Nanobody substitutions at a mixed apolar and charged site on a GINS subunit

The site on this GINS subunit domain-containing protein from Thermoprotei mixes leucine, methionine and aromatic side chains with arginines and carboxylates, spread across helices, strands and loops. A binder must cover the apolar surface without burying charged groups that are left unpaired. All structures and changes in binding described here are computational predictions, and none has been checked by measurement.

Target sequence: MVLPLEAYLRLVKARRLMGSVRVLALRDLGRLPVDREWIEVRRGDEVSLPLWLALELSRRGYVELREGGLRDAELHRYHLLERGSKGGKLAEVREDVYLVAGLALGRLYREGSGESLVRADRMRSVLANLLDMRLGKLVNAVVSVGDRQPSEVTSVLEEMLLFKFLRRALEAWRSSVLGYAELWSR

Starting nanobody (VHH) sequence: QVQLVESGGGLVQAGGSLRLSCTASGYIFPIDVMAWYRQAPGKERELVAAITSRGLIAYADSVKGRFTISRDNTKNTVSLQMDSLKPEDTAVYYCNAMIFDDDNPRVSTFWGQGTQVTVSS

Modelled complex:
């Protein structure tokens, strides 16, 4: 069964939301059923929670995320590595780079101060440049001759999905346009 | 107070499908988190899927791609569509709800009584 790309990307998002993040409890939460465990969480405790729960608790003021975002320096390093990568090869980045970039931007927008919004604008600009470079390289890898596996091109799951989807579309397109020769058959 | 009623369990052949449903009564606002847990004989209760009132969704790796969670915020109903069922999915399935009430300093957690799902080989 072949689903739309968006449906597969929603499944990737669901997988990423199962990942752990460290939080600081801002209030007594009581006992929480976290996967196979019950944990007692009291104000001041630092605990690990799945990201889906941590985000909801954070929005309601129950916890503060202690980690879970891409640092400015880390993003700038990725940008430099991508510009310097030879032969159209995608630079190595965190496999969860888009998640952690989004978390960093989201936190800055929630803070909402003038300083935080300026930082968010700068971060978004660098991220957009990084994304554009990586997208160009990914597309070139798709059109190249060969049977490279998505995992040989990128470690980022969202990019592996895009690679698979684009390759399938290009194969179908090529088959169609080259198949006009068969109109003279029978 | 808040009460959760599950339905939709039963016996099904491997490869089959079931749809579980759970309705929360006694709370007029959208419940912050609704989830499905399961407990197989001799095993610990484990998360299967969770969905928040904003639509964030998480799945356990063991069910990803086969199970789909959804909710109706106006009725506080959560559903679990279970496709491609395996004997390993046999368990009692429990509905879970969490409420983050501003007037209550603690997270309120509620459980249903459970519904049996049995997948025969």
């Amino acid at each position: 069964m072949v689903l739309p790309l968006e449906a597969y990307l929603r499944l990737v998002k669901a997988r990423r939301l199962m990942g752990s993040v460290r939080v600081l409890a801002l209030r007594d939460l009581g006992r929480l059923p976290v996967d196979r465990e019950w944990i007692e969480v009291r104000r001041g405790d630092e605990v690990s929670l799945p990201l889906w729960l941590a985000l909801e608790l954070s929005r309601r003021g129950y916890v503060e995320l202690r980690e879970g975002g891409l640092r400015d320096a880390e993003l700038h390093r990725y940008h430099l590595l991508e510009r310097g990568s030879k032969g159209g090869k995608l630079a190595e980045v965190r496999e969860d780079v888009y998640l952690v970039a989004g978390l960093a931007l989201g936190r800055l927008y929630r803070e909402g101060s003038g300083e935080s919004l300026v930082r968010a604008d700068r971060m978004r600009s660098v991220l957009a440049n990084l994304l554009d470079m990586r997208l160009g390289k990914l597309v070139n890898a798709v059109v190249s001759v060969g049977d490279r596996q998505p995992s040989e091109v990128t470690s980022v799951l969202e990019e592996m999905l895009l690679f698979k989807f684009l390759r399938r579309a290009l194969e179908a397109w090529r088959s169609s346009v080259l198949g006009y020769a068969e109109l003279w058959s029978r | 107070q808040v009460q959760l009623v599950e339905s939709g369990g039963g016996l099904v052949q491997a490869g089959g499908s079931l749809r579980l449903s759970c309705t929360a009564s006694g709370y007029i606002f959208p419940i912050d988190v609704m989830a499905w847990y399961r407990q197989a004989p001799g095993k610990e209760r484990e998360l299967v899927a969770a969905i928040t009132s904003r639509g964030l969704i998480a799945y356990a790796d063991s069910v990803k791609g086969r199970f789909t969670i959804s909710r109706d915020n106006t009725k506080n109903t959560v559903s679990l569509q279970m496709d491609s069922l395996k004997p390993e999915d046999t368990a009692v399935y429990y509905c879970n709800a969490m409420i983050f009430d501003d007037d209550n300093p603690r997270v309120s957690t509620f459980w249903g009584q459970g519904t049996q799902v049995t997948v025969s080989s």

Residues are numbered sequentially along each chain, without an antibody numbering scheme. Every substitution is in the binder, and each design is compared with the parent sequence, the best one up to that point.

1. Given I57F, the design is expected to fall short of the parent sequence in binding the target. In CDR2, I57 only grazes target A14 and L17, whereas phenylalanine packs against A14. Binder P105 gains contact with target R27, but binder L56 leaves target L55 and binder N104 loses its backbone hydrogen bond to target Y62. The ring may cost more in rearrangement than it returns in packing, and I57 is retained.

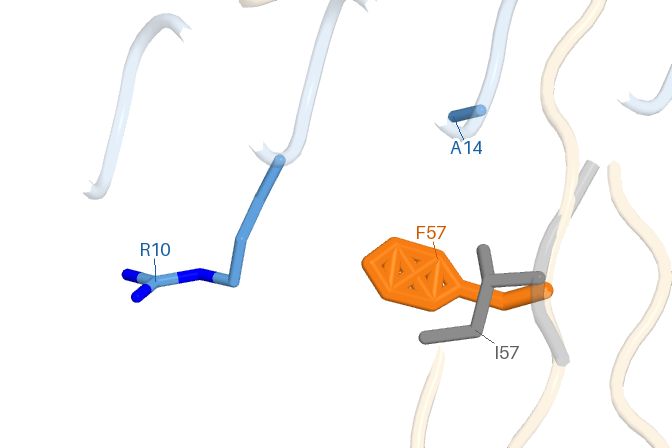
I57F near target R10 and A14, with the old side chain in gray, the new one in orange and target residues in blue. In every panel, a dashed line is a polar contact in that particular model; the text goes by what most predictions agree on, which may be fewer bonds.

2. For V33M+D102T, the predicted call is much worse. In the parent sequence, V33 of CDR1 rests on target W52, and D102 of CDR3 forms a salt bridge with target R60. The design yields no reliable binding arrangement. A longer side chain could crowd the tryptophan, and threonine cannot supply the charge, but this pair does not separate those effects. Neither substitution is kept.

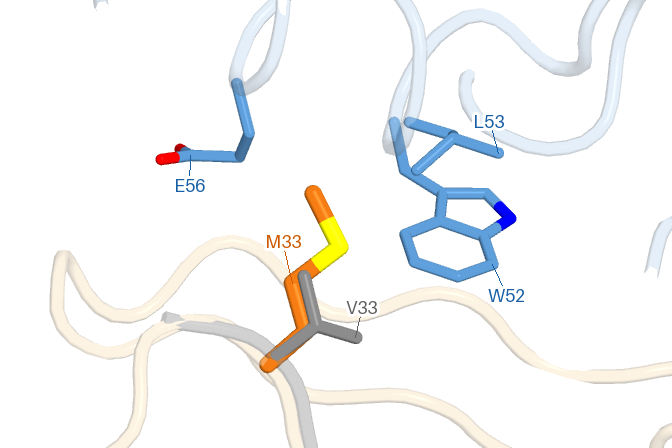
V33M with target W52, L53 and E56.

3. With T109V, the modelled grip on the target tightens. In CDR3, T109 lies at the fringe of target R31 and P33, while valine packs on P33. Exchanging a hydroxyl for a methyl preserves the branched shape and probably gives the apolar proline ring a more suitable neighbor. T109V enters the parent sequence.

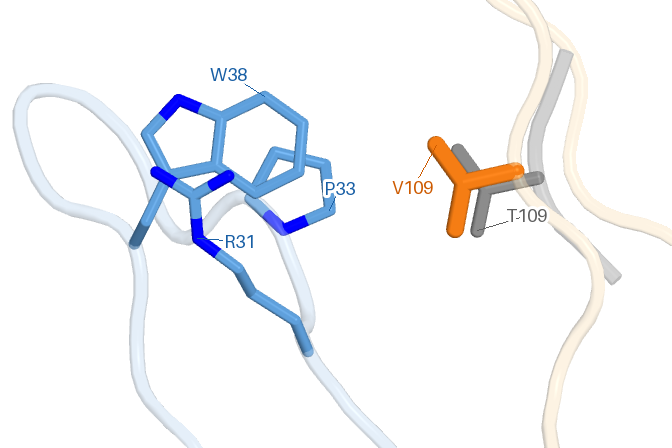
T109V with target R31, P33 and W38.

4. T52I+R106K+V109A receives a predicted verdict of a large loss. The original binder side chains all make packing contacts: T52 with target E56, R106 with target L29, and V109 with target P33. No dependable complex emerges for the design. Alanine plausibly gives up the packing just gained at position 109, although any of the substitutions could contribute. All are discarded.

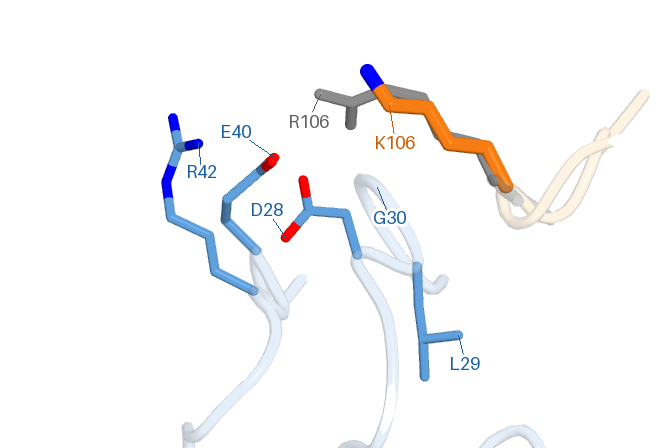
R106K with target D28, L29, G30, E40 and R42.

5. Given T52V+S53A+N104D, the design should bind less well than the parent sequence, according to the prediction. Binder position 52 still packs on target E56, position 53 still lacks a stable contact, and position 104 keeps its backbone hydrogen bond to target Y62. Binder R54 gains packing on target E56 as binder L56 loses target L55. These shifts explain little, though removing two hydroxyls near a carboxylate may be unfavorable. The parent sequence stands.

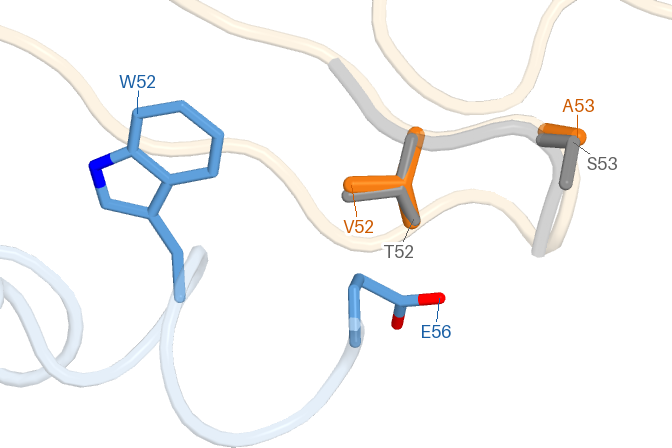
T52V+S53A with target W52 and E56.

6. For R54S+R106E, the computed call is better. In CDR2, R54 forms a salt bridge with target E56 but also brings its positive charge close to target R59. Serine hydrogen-bonds to both, and binder T52 and S53 now also bond to E56, with T52 packing on target W52. In CDR3, E106 extends contact from target L29 to D28 and G30, despite approaching the like charge of target E40. Binder N104 loses its bond to target Y62. Relieved repulsion and a cluster of hydroxyls around E56 could explain the gain, but neither substitution is isolated. Both are carried forward.

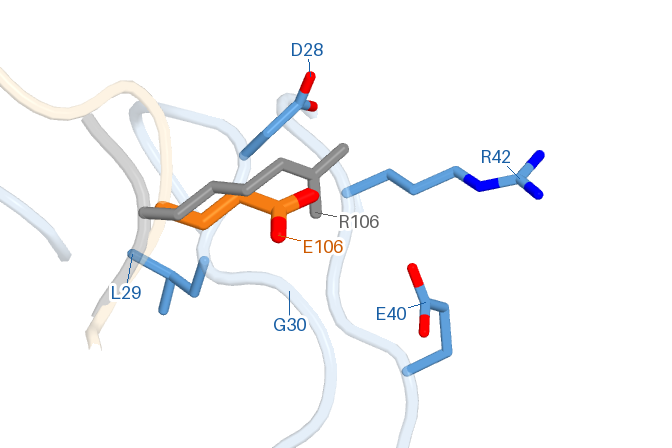
R106E with target D28, L29, G30, E40 and R42.

7. With A50L+F100G, the predicted grip loosens sharply. Binder A50 sits against target W52, while F100 in CDR3 packs on target E56, L57, R60 and Y62 and makes a backbone hydrogen bond to R60. The design cannot be placed with confidence. Leucine may overfill one space while glycine empties another and makes the loop more flexible. Both are dropped.

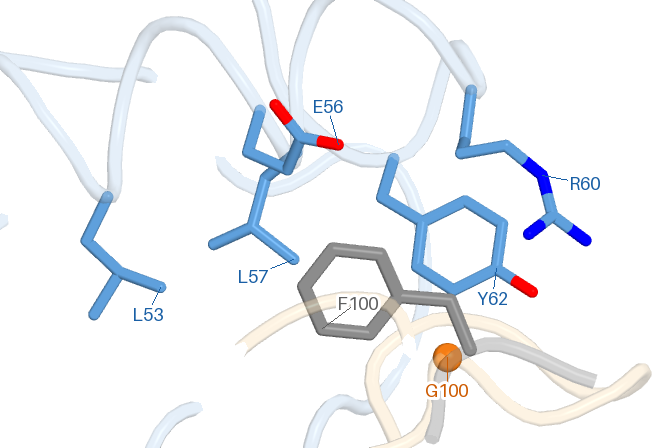
F100G, laid onto the earlier design's pose, with target L53, E56, L57, R60 and Y62.

8. The computed verdict on V33M+Y59W+D102P is a large loss. In the parent sequence, V33 contacts target W52, Y59 contacts target A14, and D102 both pairs with target R60 and hydrogen-bonds to target Y62. Again no trustworthy arrangement is found. This result shares V33M with design 2, but both designs also remove D102, so the cause remains ambiguous. Nothing is carried forward.

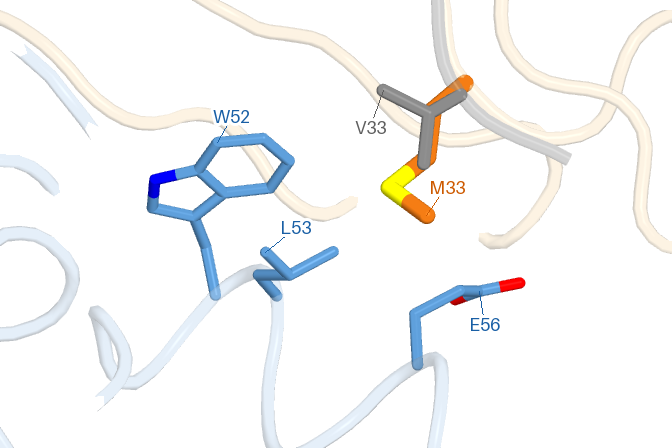
V33M beside target W52, L53 and E56.

9. Given F100L, the design is expected to trail the parent sequence in binding. Leucine retains the packing on target L57, R60 and Y62 and the backbone bond to R60, but no longer reaches target E56. Binder T52 and L56 also lose target W52, and binder D102 loses its backbone bond to target Y62. This single substitution suggests that the broad phenyl ring fills the space better and helps seat neighboring loops. F100 stays.

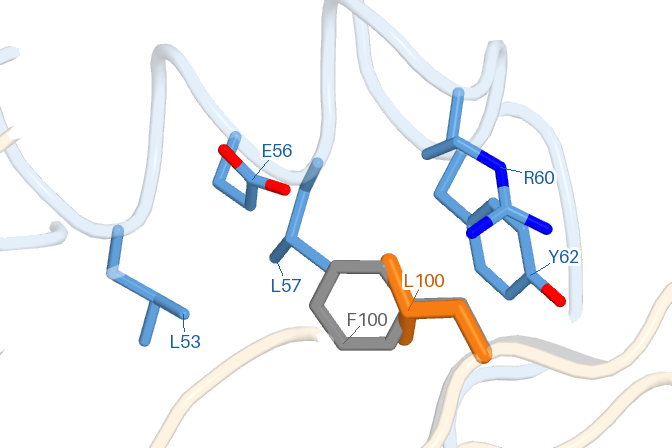
F100L with target L53, E56, L57, R60 and Y62.

10. For T52S+E106P, the predicted call is worse. Serine keeps the hydrogen bond to target E56 but, lacking threonine's methyl, loses target W52. Proline keeps target L29 and trades D28 and G30 for R27 and Y62. Binder S53 loses its bond to target E56, and binder S54 its packing on target R59. New contacts, including binder Y59 with target L11 and binder D103 with target R27, apparently do not compensate. Neither substitution is adopted.

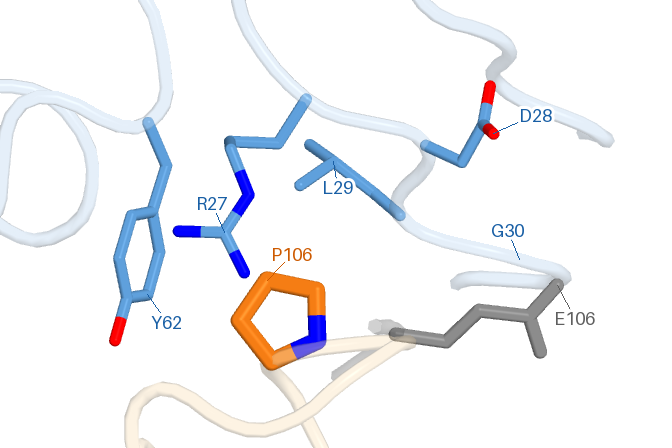
E106P with target R27, D28, L29, G30 and Y62.

11. With Y59W+D102T, the modelled grip loosens. Tryptophan adds target L11 to the existing A14 contact, but threonine forfeits the salt bridge to target R60 and the hydrogen bonds to target Y62. Binder L56 also leaves target W52. The lost polar contacts probably outweigh the added packing, and the parent sequence is unchanged. Because a complex still forms with these substitutions, V33M becomes the likelier source of disruption in designs 2 and 8.

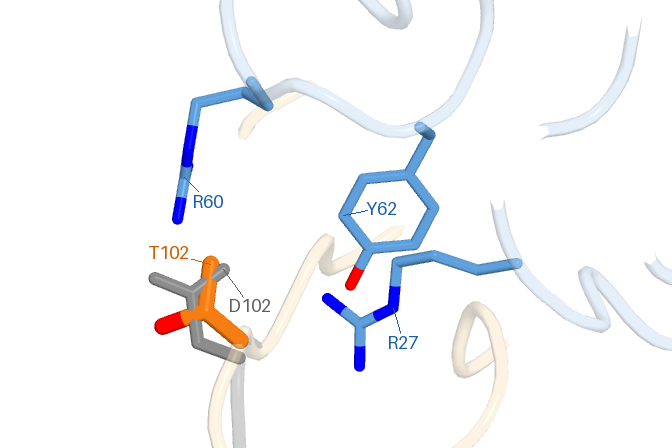
D102T with target R27, R60 and Y62.

12. D101P draws a predicted verdict of a loss. This CDR3 position keeps its backbone hydrogen bond to target Y62, yet the adjacent binder D102 loses both its backbone and side-chain bonds to that tyrosine. Proline restricts backbone geometry and may therefore misalign its neighbor while preserving its own contact. D101 is retained.

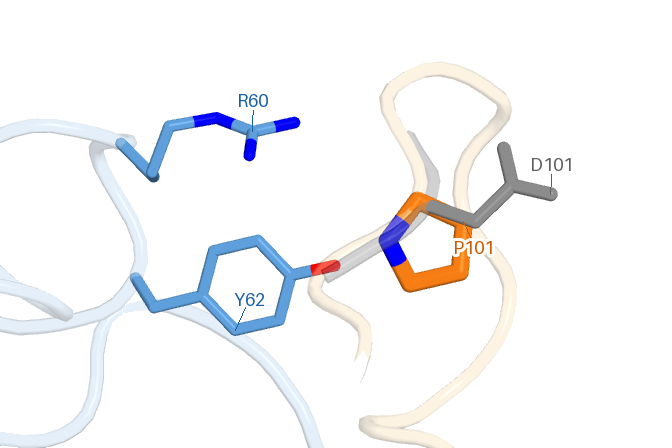
D101P with target R60 and Y62.

13. Given Y59I+D101Q, the design is expected to bind more weakly than the parent sequence. Isoleucine still packs on target A14, and glutamine keeps the backbone bond to target Y62. The losses lie elsewhere: binder T52 and L56 leave target W52, and binder D102 loses its backbone bond to Y62. Both replacements of D101 accompany that last change, suggesting that aspartate helps shape the loop, although Y59I may contribute here. Both substitutions are set aside.

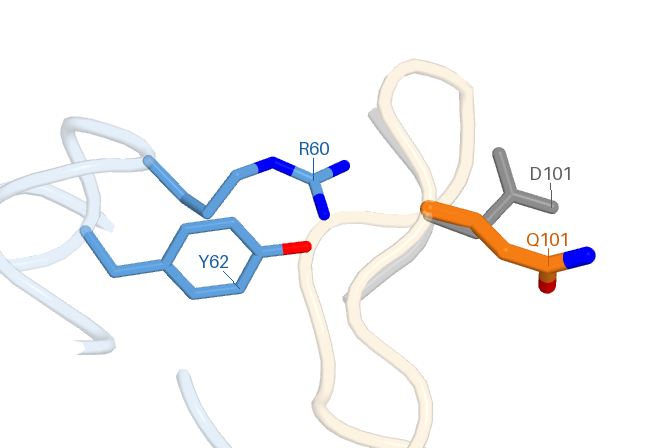
D101Q with target R60 and Y62.

14. For V33S+S53V+E106Y, the computed call is better. Serine largely withdraws from target W52, and valine gives up the hydrogen bond to target E56. Tyrosine packs on target R27, D28 and Y62, forms a backbone-to-backbone hydrogen bond with D28, and removes the negative charge near target E40. Binder N104 also bonds to target D28, binder M98 reaches target L53, and binder Y59 reaches target L11, while binder D102 loses its bonds to target Y62. Closer engagement of the target loop may contribute, but credit belongs to the combination. All three enter the parent sequence.

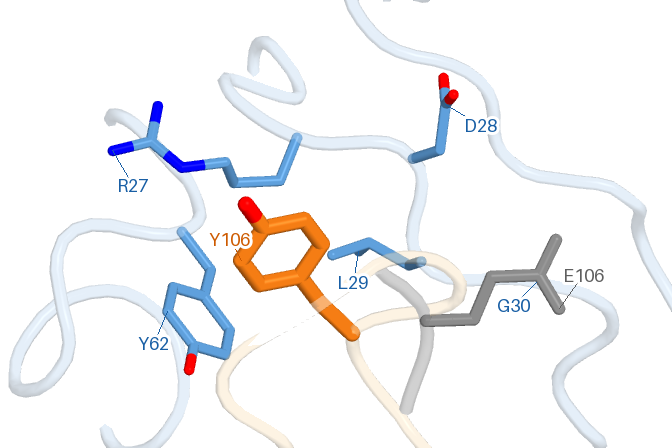
E106Y with target R27, D28, L29, G30 and Y62.

15. With L56H+A58L, the predicted grip loosens greatly. These CDR2 residues cover an apolar patch, with L56 on target L17, W52 and L55, and A58 on target L17, M18 and W52. The design has no confidently modelled complex. Histidine brings polarity to the patch, and leucine may be too large for the space alanine occupies. Neither is kept.

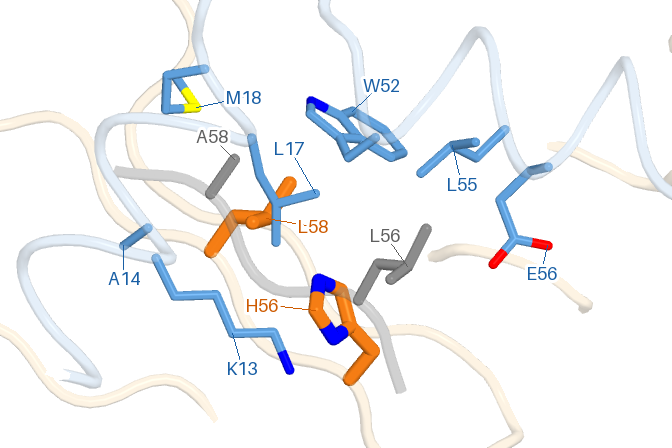
L56H+A58L with target K13, A14, L17, M18, W52, L55 and E56.

16. The predicted verdict on I31P+Y106E is neutral. Position 31 in CDR1 has no persistent target contact with either residue. Glutamate exchanges tyrosine's contacts for packing on target L29 and G30 and a salt bridge with target R42, though it again approaches target E40. Binder N104 releases target D28 and binder L56 leaves target W52, while binder D102 regains its bonds to target Y62. These exchanges appear to balance, which cautions against crediting tyrosine alone for design 14. The parent sequence remains in place.

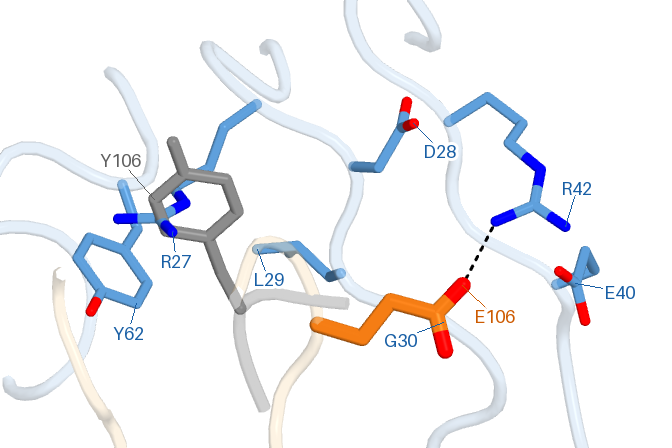
Y106E with target R27, D28, L29, G30, E40, R42 and Y62.

17. Given A58G+F100W+N104D, the design is expected to fall far short of the parent sequence in binding. Glycine loses alanine's packing on target L17, M18 and W52. Tryptophan preserves the contacts of F100 and adds target L53. Aspartate loses the hydrogen bond and packing to target D28, possibly through charge repulsion, and binder Y106 loses its D28 backbone bond and its packing on target R27 and Y62. Losses at both patches seem to overwhelm any benefit of the larger ring. The design is discarded.

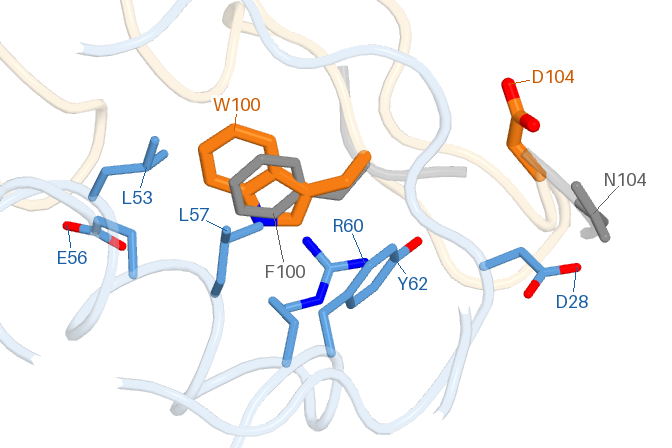
F100W+N104D with target D28, L53, E56, L57, R60 and Y62.

The best design overall is design 14, which differs from the start by V33S+S53V+R54S+R106Y+T109V. It is predicted to bind far better than the starting nanobody, with a confidently modelled interface.

Final sequence: QVQLVESGGGLVQAGGSLRLSCTASGYIFPIDSMAWYRQAPGKERELVAAITVSGLIAYADSVKGRFTISRDNTKNTVSLQMDSLKPEDTAVYYCNAMIFDDDNPYVSVFWGQGTQVTVSS

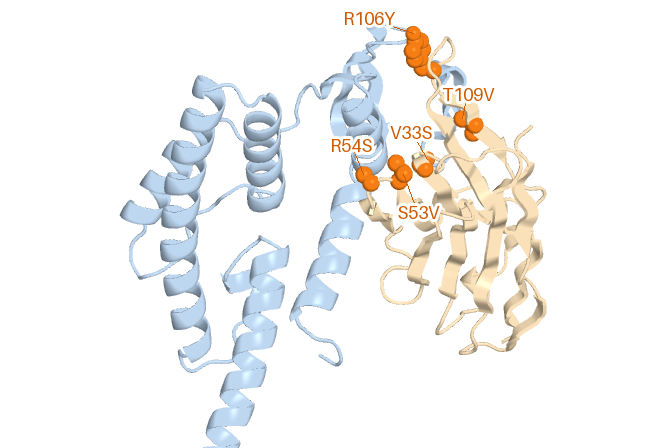
The final complex, with the target in pale blue, the binder in pale orange and side chains that differ from the start as orange spheres.

The predictions favor close apolar coverage of target L17, M18 and W52, supplied by binder L47 and L56 and the small side chains of A50 and A58. They also favor phenylalanine at binder position 100 against target E56, L57, R60 and Y62, and valine at 109 alongside binder M98 and W111 on target P33. The preferences for F100 and V109 rest on single substitutions, as do those for I57 over phenylalanine and D101 over proline.

At the charged edges, the favored design places the small hydroxyl side chains of binder T52 and S54 by target E56, and neutral binder N104 by target D28. Binder D32, E46 and D61 pair with target R60, R36 and R15, respectively. Binder Y106 and V107 make backbone bonds to target D28 and L29, although glutamate also appears acceptable at 106.

The predictions disfavor methionine at binder position 33 and, more tentatively because the substitutions came in groups, added bulk at 50 or 58, glycine at 58 or 100, histidine at 56, and replacement of T52 or D102. Positive charge beside target R59 and negative charge beside target D28 also appear best avoided.